# Fitting a minibinder to a bacterial sugar phosphate isomerase/epimerase

This site asks a binder to satisfy exposed backbone hydrogen-bonding groups while covering nonpolar side chains that lie among charged ones. The target was a bacterial sugar phosphate isomerase/epimerase, possibly a single domain of it. All structures and binding changes here were computed from predicted interfaces, not measured.

Target sequence: MPIDIHQLVDNGVEETLRPLQTQGLSVCQIGAFGFNPLLPGEAEAAMLRRAIEMAPDTGCPYIVINGGNYHASGFLHGDVRNFTDHALQTIASYLSPFVEKAEKHSVKLSIEPYLKGAINTPERFLALKKLISSDALCVNVDVTSFYDYRAMWDPAPVVENTCKMLAGHYGLGHIKDLVLREGFHIHIDLAPLGSSRTDWSQVLSLMAPHMPEDSWLILEHVSSPDEAARSLQALRDAATQAGVELV

Starting binder: GKKKLRLLIEFENEDGRLEVSQANVKPESEEDLDFLAKLPAPIQKKKDEIDDSDDSDDKKKKKRQKLWEVLVKIIAKINEGDFEEAKKILKDN

Predicted complex (target, then binder):
């Protein structure tokens, strides 16, 4: 089960874990999506510091954060300032004490990548990693989060580059698909697995060797019965073709 | 041997997000798939009602904890393939 940072910090470890343990479930991630190093707030900072201290007792080493967005929309909009080297330096300066605390507690801060945010390519994550040289900083590997519009016609090189460049830095694995709508302008939407030219057997083959043993693969954006059926079937077929067992 | 990946499935629509832990969930019918796809909305609605209420912080905390316990039971039944019991738990809560 994923947990929200507020469930953990407000209610404590015992109250959070007891229902899960009764049902034989475990924690897979702690979601700190309100934490934004480019629009910092003391409430979010205090929550994250507390969650880093509590996370070892949950058995989950992954706290997921926004990598940085100068826009106050969370993940829904962007700002041109996100894409500068100065943004990376600002993120590194702000995030460093949290990464140091995470390291001391054997916790990993995993950045959620997205095109509109400051961490929108494998290269930008690695640039941040050079500024914060710690194993406690990692990234959720979600290949379609790194697609520009050209990747929609030929995703295989972007998939290979993303999965290989980020080797050794994986937090959680995410899977979703996209569709390129016909039209004069570029229009890209979320879609069930199989809707793009993405080879999901390639994705699984490339990700599996680098997935930590204590991590999870998350199939995202399952929003209808038809999407669930198509995405699950596509994922199972891809896993079989890749020689990967989904457990 | 084969590389093993632990799979989690996230159900999401514009009204809510819900993550279900499953490599072994095998929904056998369109009705079960429909239930999974529609589950995020009533859960998110209950979360919003708690957050938007005039209740004290302590009362909100207790209601959030109860919702968490209900959610965990629903997910456990889905993981067991018992969609009828999962639907009942949702209806009764």
């Amino acid at each position: 089960m994923p947990i929200d940072i507020h469930q953990l910090v407000d209610n404590g470890v015992e109250e959070t874990l007891r229902p899960l343990q009764t049902q034989g479930l475990s924690v897979c991630q702690i979601g700190a999506f309100g934490f934004n190093p480019l629009l910092p707030g003391e409430a979010e900072a205090a929550m994250l510091r507390r969650a880093i201290e509590m996370a070892p007792d949950t058995g989950c080493p992954y706290i997921v954060i926004n990598g940085g967005n100068y826009h106050a929309s969370g993940f829904l909009h962007g700002d041109v300032r996100n894409f500068t080297d100065h943004a990376l330096q600002t993120i590194a300066s702000y995030l460093s004490p949290f990464v140091e605390k995470a390291e001391k507690h054997s916790v990993k801060l995993s950045i959620e990548p997205y095109l509109k945010g400051a961490i929108n390519t494998p290269e930008r994550f690695l640039a941040l990693k050079k500024l914060i040289s710690s194993d406690a900083l990692c990234v959720n590997v979600d290949v379609t989060s790194f697609y520009d519009y050209r990747a929609m016609w030929d995703p295989a090189p972007v998939v290979e580059n993303t999965c290989k460049m980020l080797a050794g830095h994986y937090g959680l694995g995410h899977i979703k698909d996209l569709v390129l709508r016909e039209g004069f302008h570029i229009h890209i939407d979320l879609a069930p697995l199989g809707s793009s030219r993405t080879d999901w057997s390639q994705v699984l083959s490339l990700m599996a060797p680098h997935m930590p043993e204590d991590s999870w693969l998350i199939l995202e954006h399952v929003s209808s019965p038809d999407e669930a059926a198509r995405s699950l079937q596509a994922l199972r077929d891809a896993a079989t073709q890749a020689g990967v067992e989904l457990v | 041997g084969k590389k093993k990946l632990r799979l989690l499935i996230e159900f999401e629509n514009e009204d809510g997000r819900l993550e279900v832990s499953q490599a072994n969930v095998k929904p056998e019918s369109e009705e079960d798939l429909d239930f999974l796809a529609k589950l995020p909305a009533p859960i998110q609605k209950k979360k919003d009602e708690i957050d938007d209420s005039d209740d004290s912080d302590d009362k909100k905390k207790k209601k959030r904890q109860k919702l968490w316990e209900v959610l965990v039971k629903i997910i456990a039944k889905i993981n067991e393939g018992d969609f009828e019991e999962a639907k009942k738990i949702l209806k009764d809560n």

The binder's first strand paired with target strands, and its two helices rested on separate patches. Each step modified the working design, meaning the best one so far.

## Step 1: Leu5Arg + Gln65Ile

Leu5, in the binder's first strand, touched target Ala208, Met211 and Val244. Gln65, in its second helix, hydrogen-bonded to target Gln7 and the Glu15 backbone. This variant was predicted to bind about as well as the working design and was not kept.

Arg5 retained those contacts and bonded to the target's Ala208 backbone, so its aliphatic stem probably stood in for leucine. Ile65 lost the hydrogen bonds but lay against target Asn11 and Glu15.

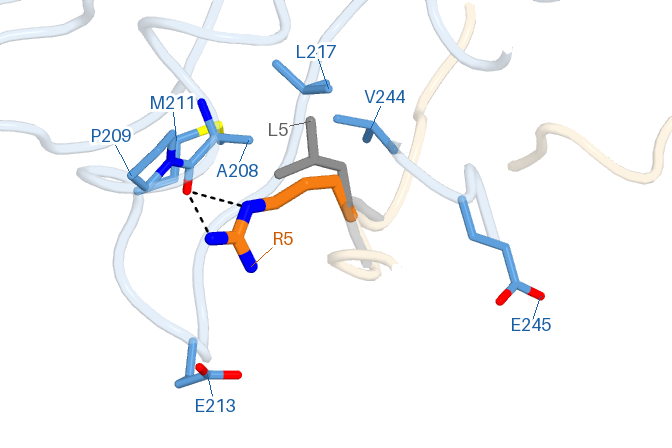
Leu5Arg, old side chain gray and new one orange, with target residues including Ala208, Met211 and Val244 in blue. In every panel, a dashed line is a polar contact in that particular model; the description keeps to bonds found in a majority of the models.

## Step 2: Asn13His + Glu30Asp

The binder's strand residue Asn13 grazed target Ser223, and first-helix Glu30 grazed target Pro225. The pair was modelled as on par with the working design and set aside. Neither replacement made steady contact, suggesting peripheral positions.

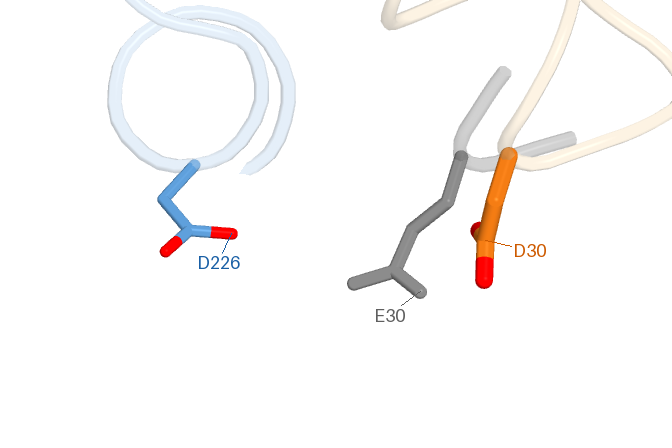
Glu30Asp near target Asp226.

## Step 3: Glu12Asn + Ser21Trp

Binder Glu12, in the first strand, hydrogen-bonded to target His221, while second-strand Ser21 had no steady partner. With these substitutions, predicted affinity held, and the working design stayed. Asn12 still bonded to His221, so a neutral amide apparently sufficed. Trp21 found no lasting contact.

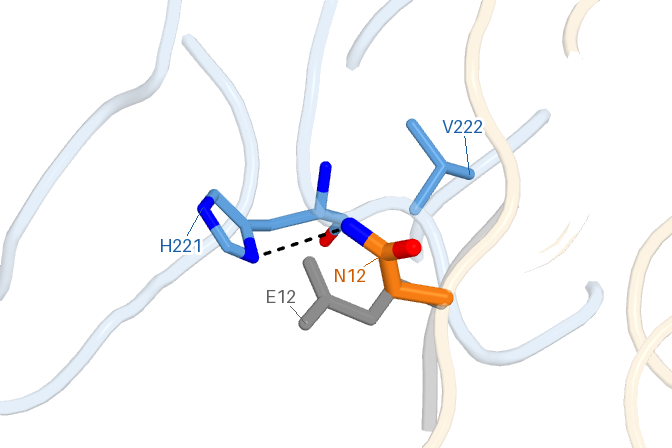
Glu12Asn beside target His221 and Val222.

## Step 4: Phe11Met + Glu19Asp

On the binder's strands, Phe11 touched target Val222 and Glu19 touched target Pro2. The substitutions produced essentially unaltered computed binding and were dropped. Both replacements kept those partners, methionine plausibly supplying similar nonpolar surface. A salt bridge appeared between binder Arg17 and target Glu220, without evident net benefit.

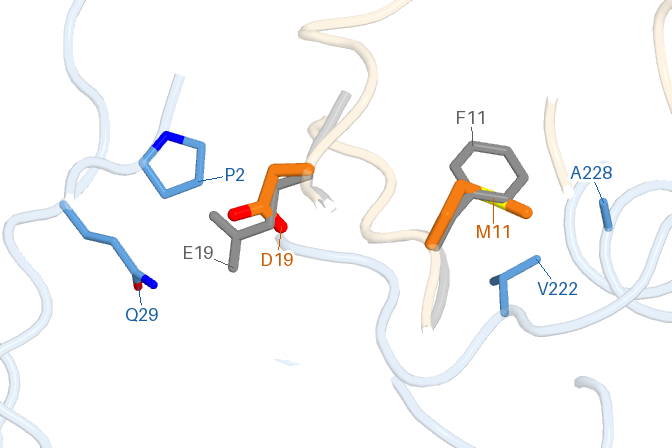
Phe11Met and Glu19Asp with target Pro2, Gln29, Val222 and Ala228.

## Step 5: Asp34Phe + Trp68Lys

Asp34, in the binder's first helix, touched target Pro225. Trp68, in its second, covered target Met1, Ile3, Gln7, Thr16 and Leu20 and hydrogen-bonded to the Thr16 backbone. Under this pair, predicted affinity went down sharply, and it was rejected.

The variant could not be placed reliably on the target. Replacing a broad indole with a charged chain in a largely nonpolar patch was the likelier cause, although Phe34 may have contributed.

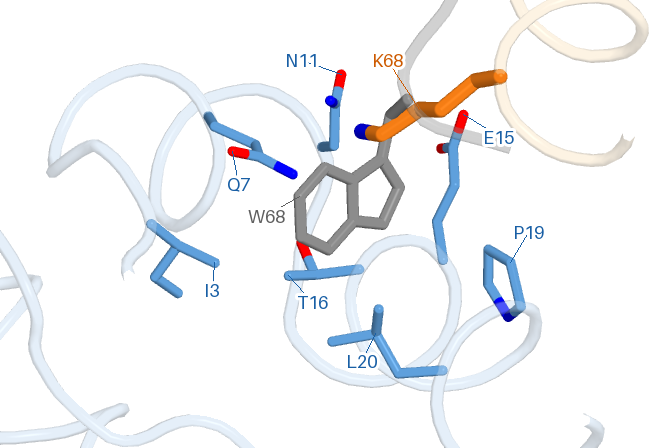
Trp68Lys among target Ile3, Gln7, Thr16, Pro19 and Leu20.

## Step 6: Ala37Val + Asp55Leu

The binder's first-helix Ala37 sat against target Ser224 and Pro225, and its loop residue Asp55 had no steady contact. This variant was a stronger predicted binder and became the working design.

Val37 also reached target Ser223, whereas Leu55 engaged nothing consistently. Fuller coverage of that target loop probably helped, but neither substitution was tested alone.

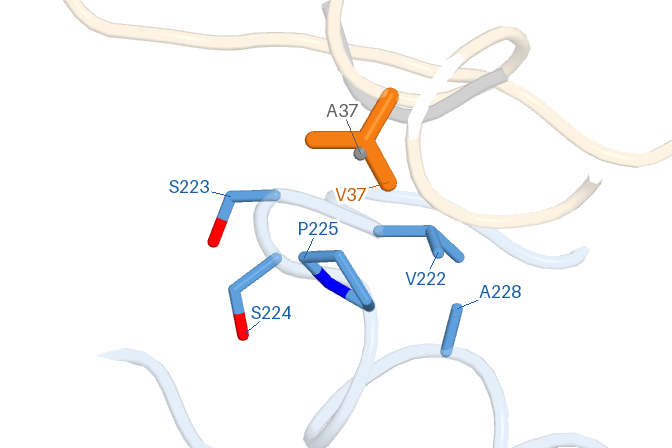
Ala37Val against target Ser223, Ser224 and Pro225.

## Step 7: Glu14Asp + Ala41Ser

Neither Glu14, in a binder loop, nor Ala41, in the first helix, steadily touched the target. The prediction was a better binder, and both substitutions were carried forward.

The new residues also lacked steady partners. Elsewhere, binder Ile9 gained contact with target Val222, and binder Lys61 bonded to the target's Asp10 backbone, but the contacts offered no direct explanation.

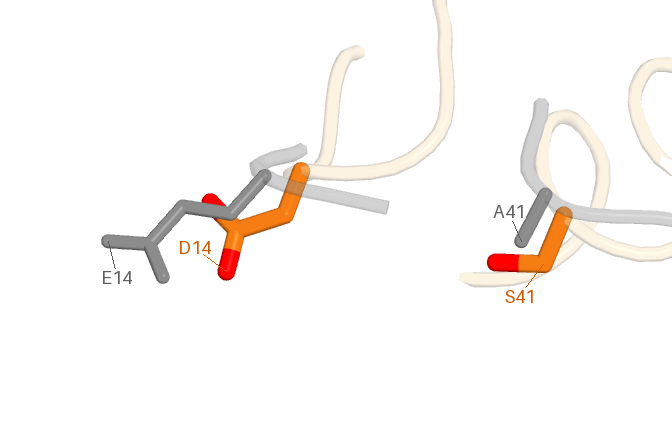
Glu14Asp and Ala41Ser, with no target residue close enough to draw.

## Step 8: Arg6Phe + Ala76Tyr

Arg6, in the binder's first strand, hydrogen-bonded to the backbone of target Asp214 and Ser215. Second-helix Ala76 touched target Gln23. When both were replaced, expected affinity fell, so neither change was kept.

Phe6 lay against target Trp216 and Val247 but could not donate arginine's side-chain hydrogen bonds, a plausible source of the loss. Tyr76 still touched Gln23.

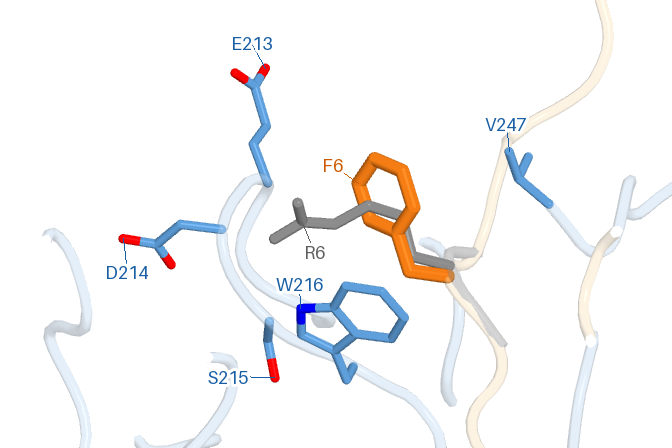
Arg6Phe with target Asp214, Ser215, Trp216 and Val247.

## Step 9: Val37Ala + Ser41Ala

These substitutions restored two starting residues. Binder Val37 had spanned target Ser223 through Pro225, and Ser41 had no steady partner. The reversal produced far weaker modelled binding and was discarded.

Ala37 no longer reached Ser223, consistent with this site preferring a larger side chain, though losing Ser41 could also have mattered.

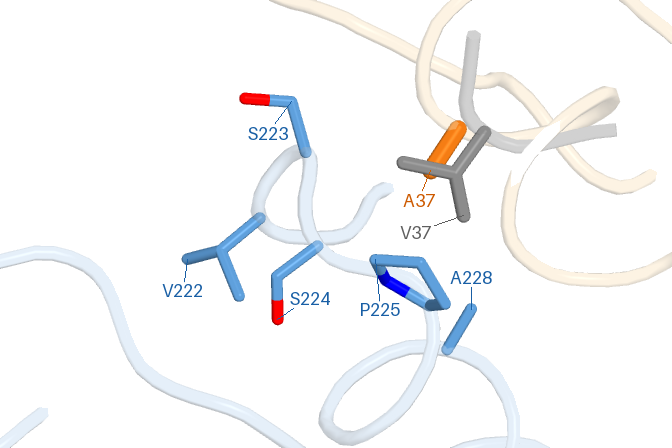
Val37Ala facing target Ser223, Ser224 and Pro225.

## Step 10: Leu8Phe + Ile75Met

The binder's strand residue Leu8 touched target Cys28, Trp216 and Ile218, and second-helix Ile75 touched target Met1. Under these substitutions, computed affinity went down, leaving the working design unchanged.

Phe8 picked up target Met1 and Pro2 but left Trp216, while Met75 kept its partner. The ring may have disturbed nearby packing, since binder Val72 lost contact with Met1.

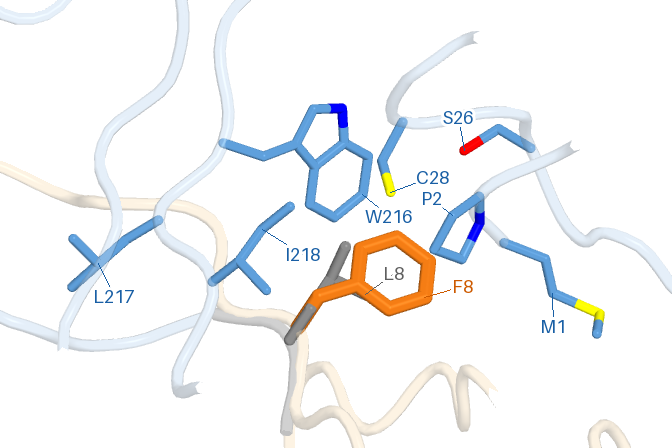
Leu8Phe among target Met1, Pro2, Cys28, Trp216 and Ile218.

## Step 11: Ala23Leu + Val72Trp

Ala23, in a binder loop, touched target Val247. Second-helix Val72 nestled among target Met1, Pro19, Leu20 and Gln23. This variant was predicted to be a much weaker binder and was rejected.

Leu23 had no steady contact. Trp72 reached target Gln7 and Leu25 but left Gln23, and binder Trp68 lost target Met1. A second indole probably crowded this patch.

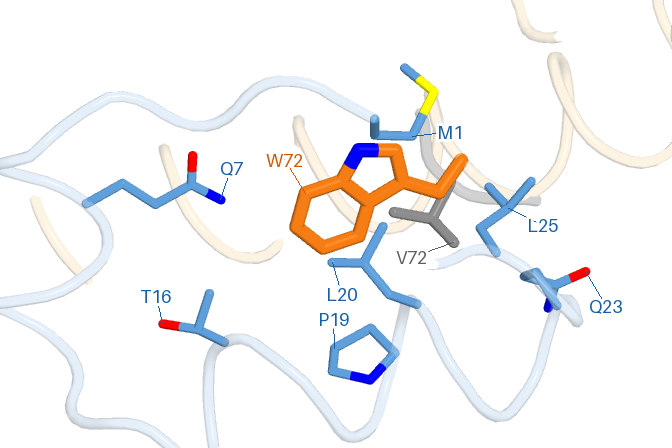
Val72Trp with target Met1, Gln7, Pro19, Leu20, Gln23 and Leu25.

## Step 12: Leu33Trp + Val72Met

The binder's first-helix Leu33 rested on target Pro225, and Val72 occupied the patch around target Pro19 and Leu20. The model indicated a far poorer binder, which was dropped. No dependable bound arrangement emerged, so excess bulk at either position was only a guess.

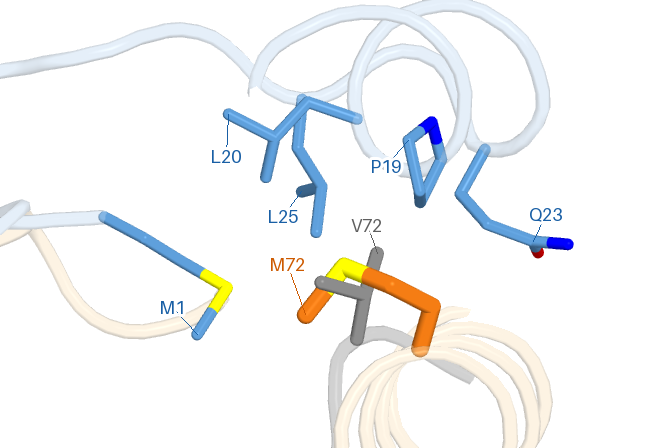
Val72Met laid onto the earlier design's pose, near target Met1, Pro19, Leu20 and Gln23.

## Step 13: Leu33Ile + Glu69Lys

Binder Leu33 touched target Pro225, while second-helix Glu69 formed a salt bridge with target Arg18 and touched Pro19. With this pair in place, predicted affinity fell, and it was not retained.

Both replacements kept their proline contacts, but Lys69 lost the salt bridge. Putting a positive charge near Arg18 was the simplest explanation, though Ile33 could not be cleared.

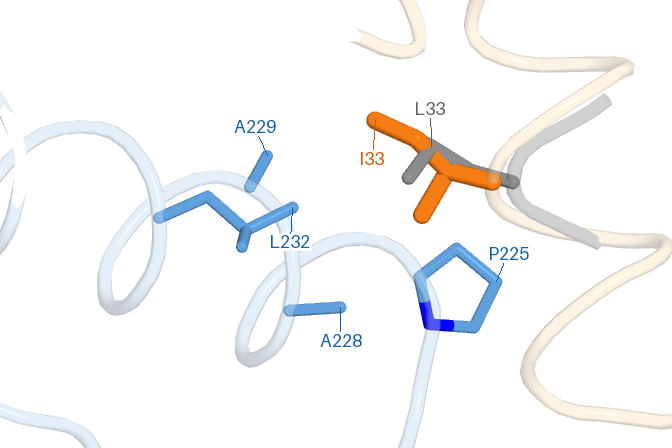
Leu33Ile near target Pro225, Ala228, Ala229 and Leu232.

## Step 14: Leu33Val + Val37Ile

On neighboring turns of the binder's first helix, Leu33 touched target Pro225 and Val37 covered target Ser223 through Pro225. These substitutions produced much tighter predicted binding and entered the working design.

Val33 touched both Pro225 and target Ala228, and Ile37 kept valine's partners. On the strand, binder Arg6 gained a bond to the target's Glu213 backbone, and binder Leu7 gained contacts as Leu8 lost some. Shrinking one side chain while enlarging its neighbor may have seated the helix better.

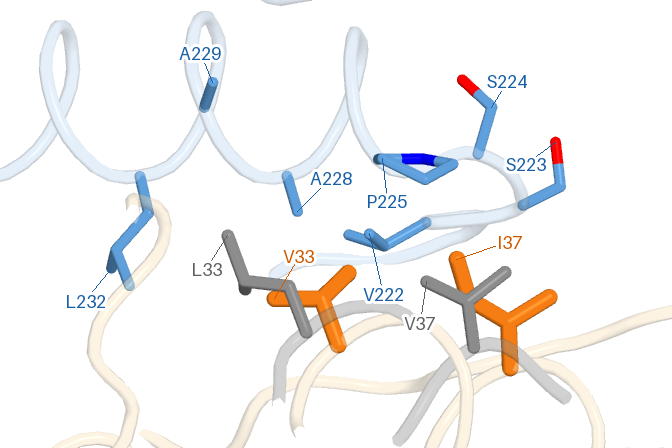
Leu33Val and Val37Ile against target Ser223, Ser224, Pro225 and Ala228.

## Step 15: Glu12Ser + Asn79Tyr

Binder Glu12 hydrogen-bonded to target His221, and second-helix Asn79 only brushed target Leu25. Under this pair, expected affinity dropped steeply, and it was discarded.

Tyr79 settled against Leu25. Ser12 kept backbone pairing with target Val222 but lost His221. Asparagine had preserved that bond in step 3, so serine was perhaps too short, although the tyrosine could share the blame.

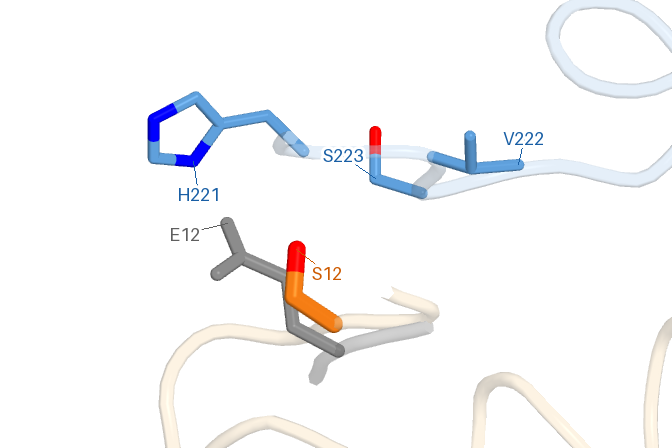
Glu12Ser beside target His221, Val222 and Ser223.

## What this target wants from a binder

The best design came from step 14 and carried Glu14Asp + Leu33Val + Ala37Ile + Ala41Ser + Asp55Leu. It was predicted to bind far better than the start, with a confidently modelled interface.

Its sequence: GKKKLRLLIEFENDDGRLEVSQANVKPESEEDVDFLIKLPSPIQKKKDEIDDSDLSDDKKKKKRQKLWEVLVKIIAKINEGDFEEAKKILKDN

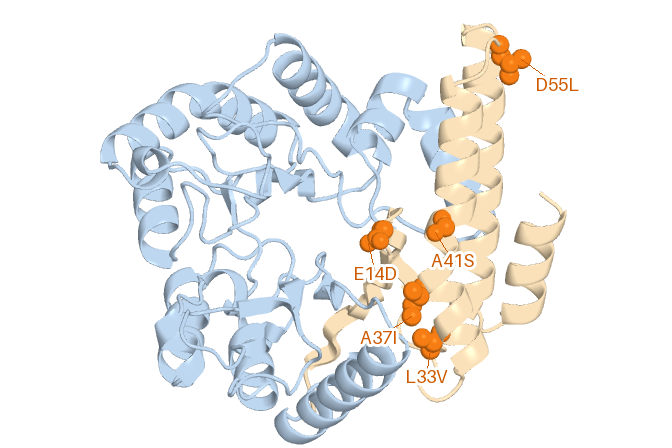
The whole final complex, target pale blue and binder pale orange, with side chains that differ from the start as orange spheres.

The predictions favored a binder strand, residues 3 to 12, paired with the target backbone at Leu217, Leu219, Val222, Glu245 and Val247. Binder Leu5, Leu7, Leu8, Ile9 and Phe11 supplied nonpolar packing, with arginine tolerated at 5 and methionine at 11. Position 6 appeared to need a hydrogen-bond donor such as arginine, and position 12 a polar group long enough to reach target His221.

On the binder's helices, the model favored Val33 together with Ile37 around target Pro225, and Trp68 beside a compact Val72 over target Met1, Pro19 and Leu20. It disfavored variants with lysine at binder 68 or 69, phenylalanine at 6 or 8, serine at 12, alanine at 37, or larger residues at 33 or 72. Because substitutions always came in pairs, each single-position preference remains an inference.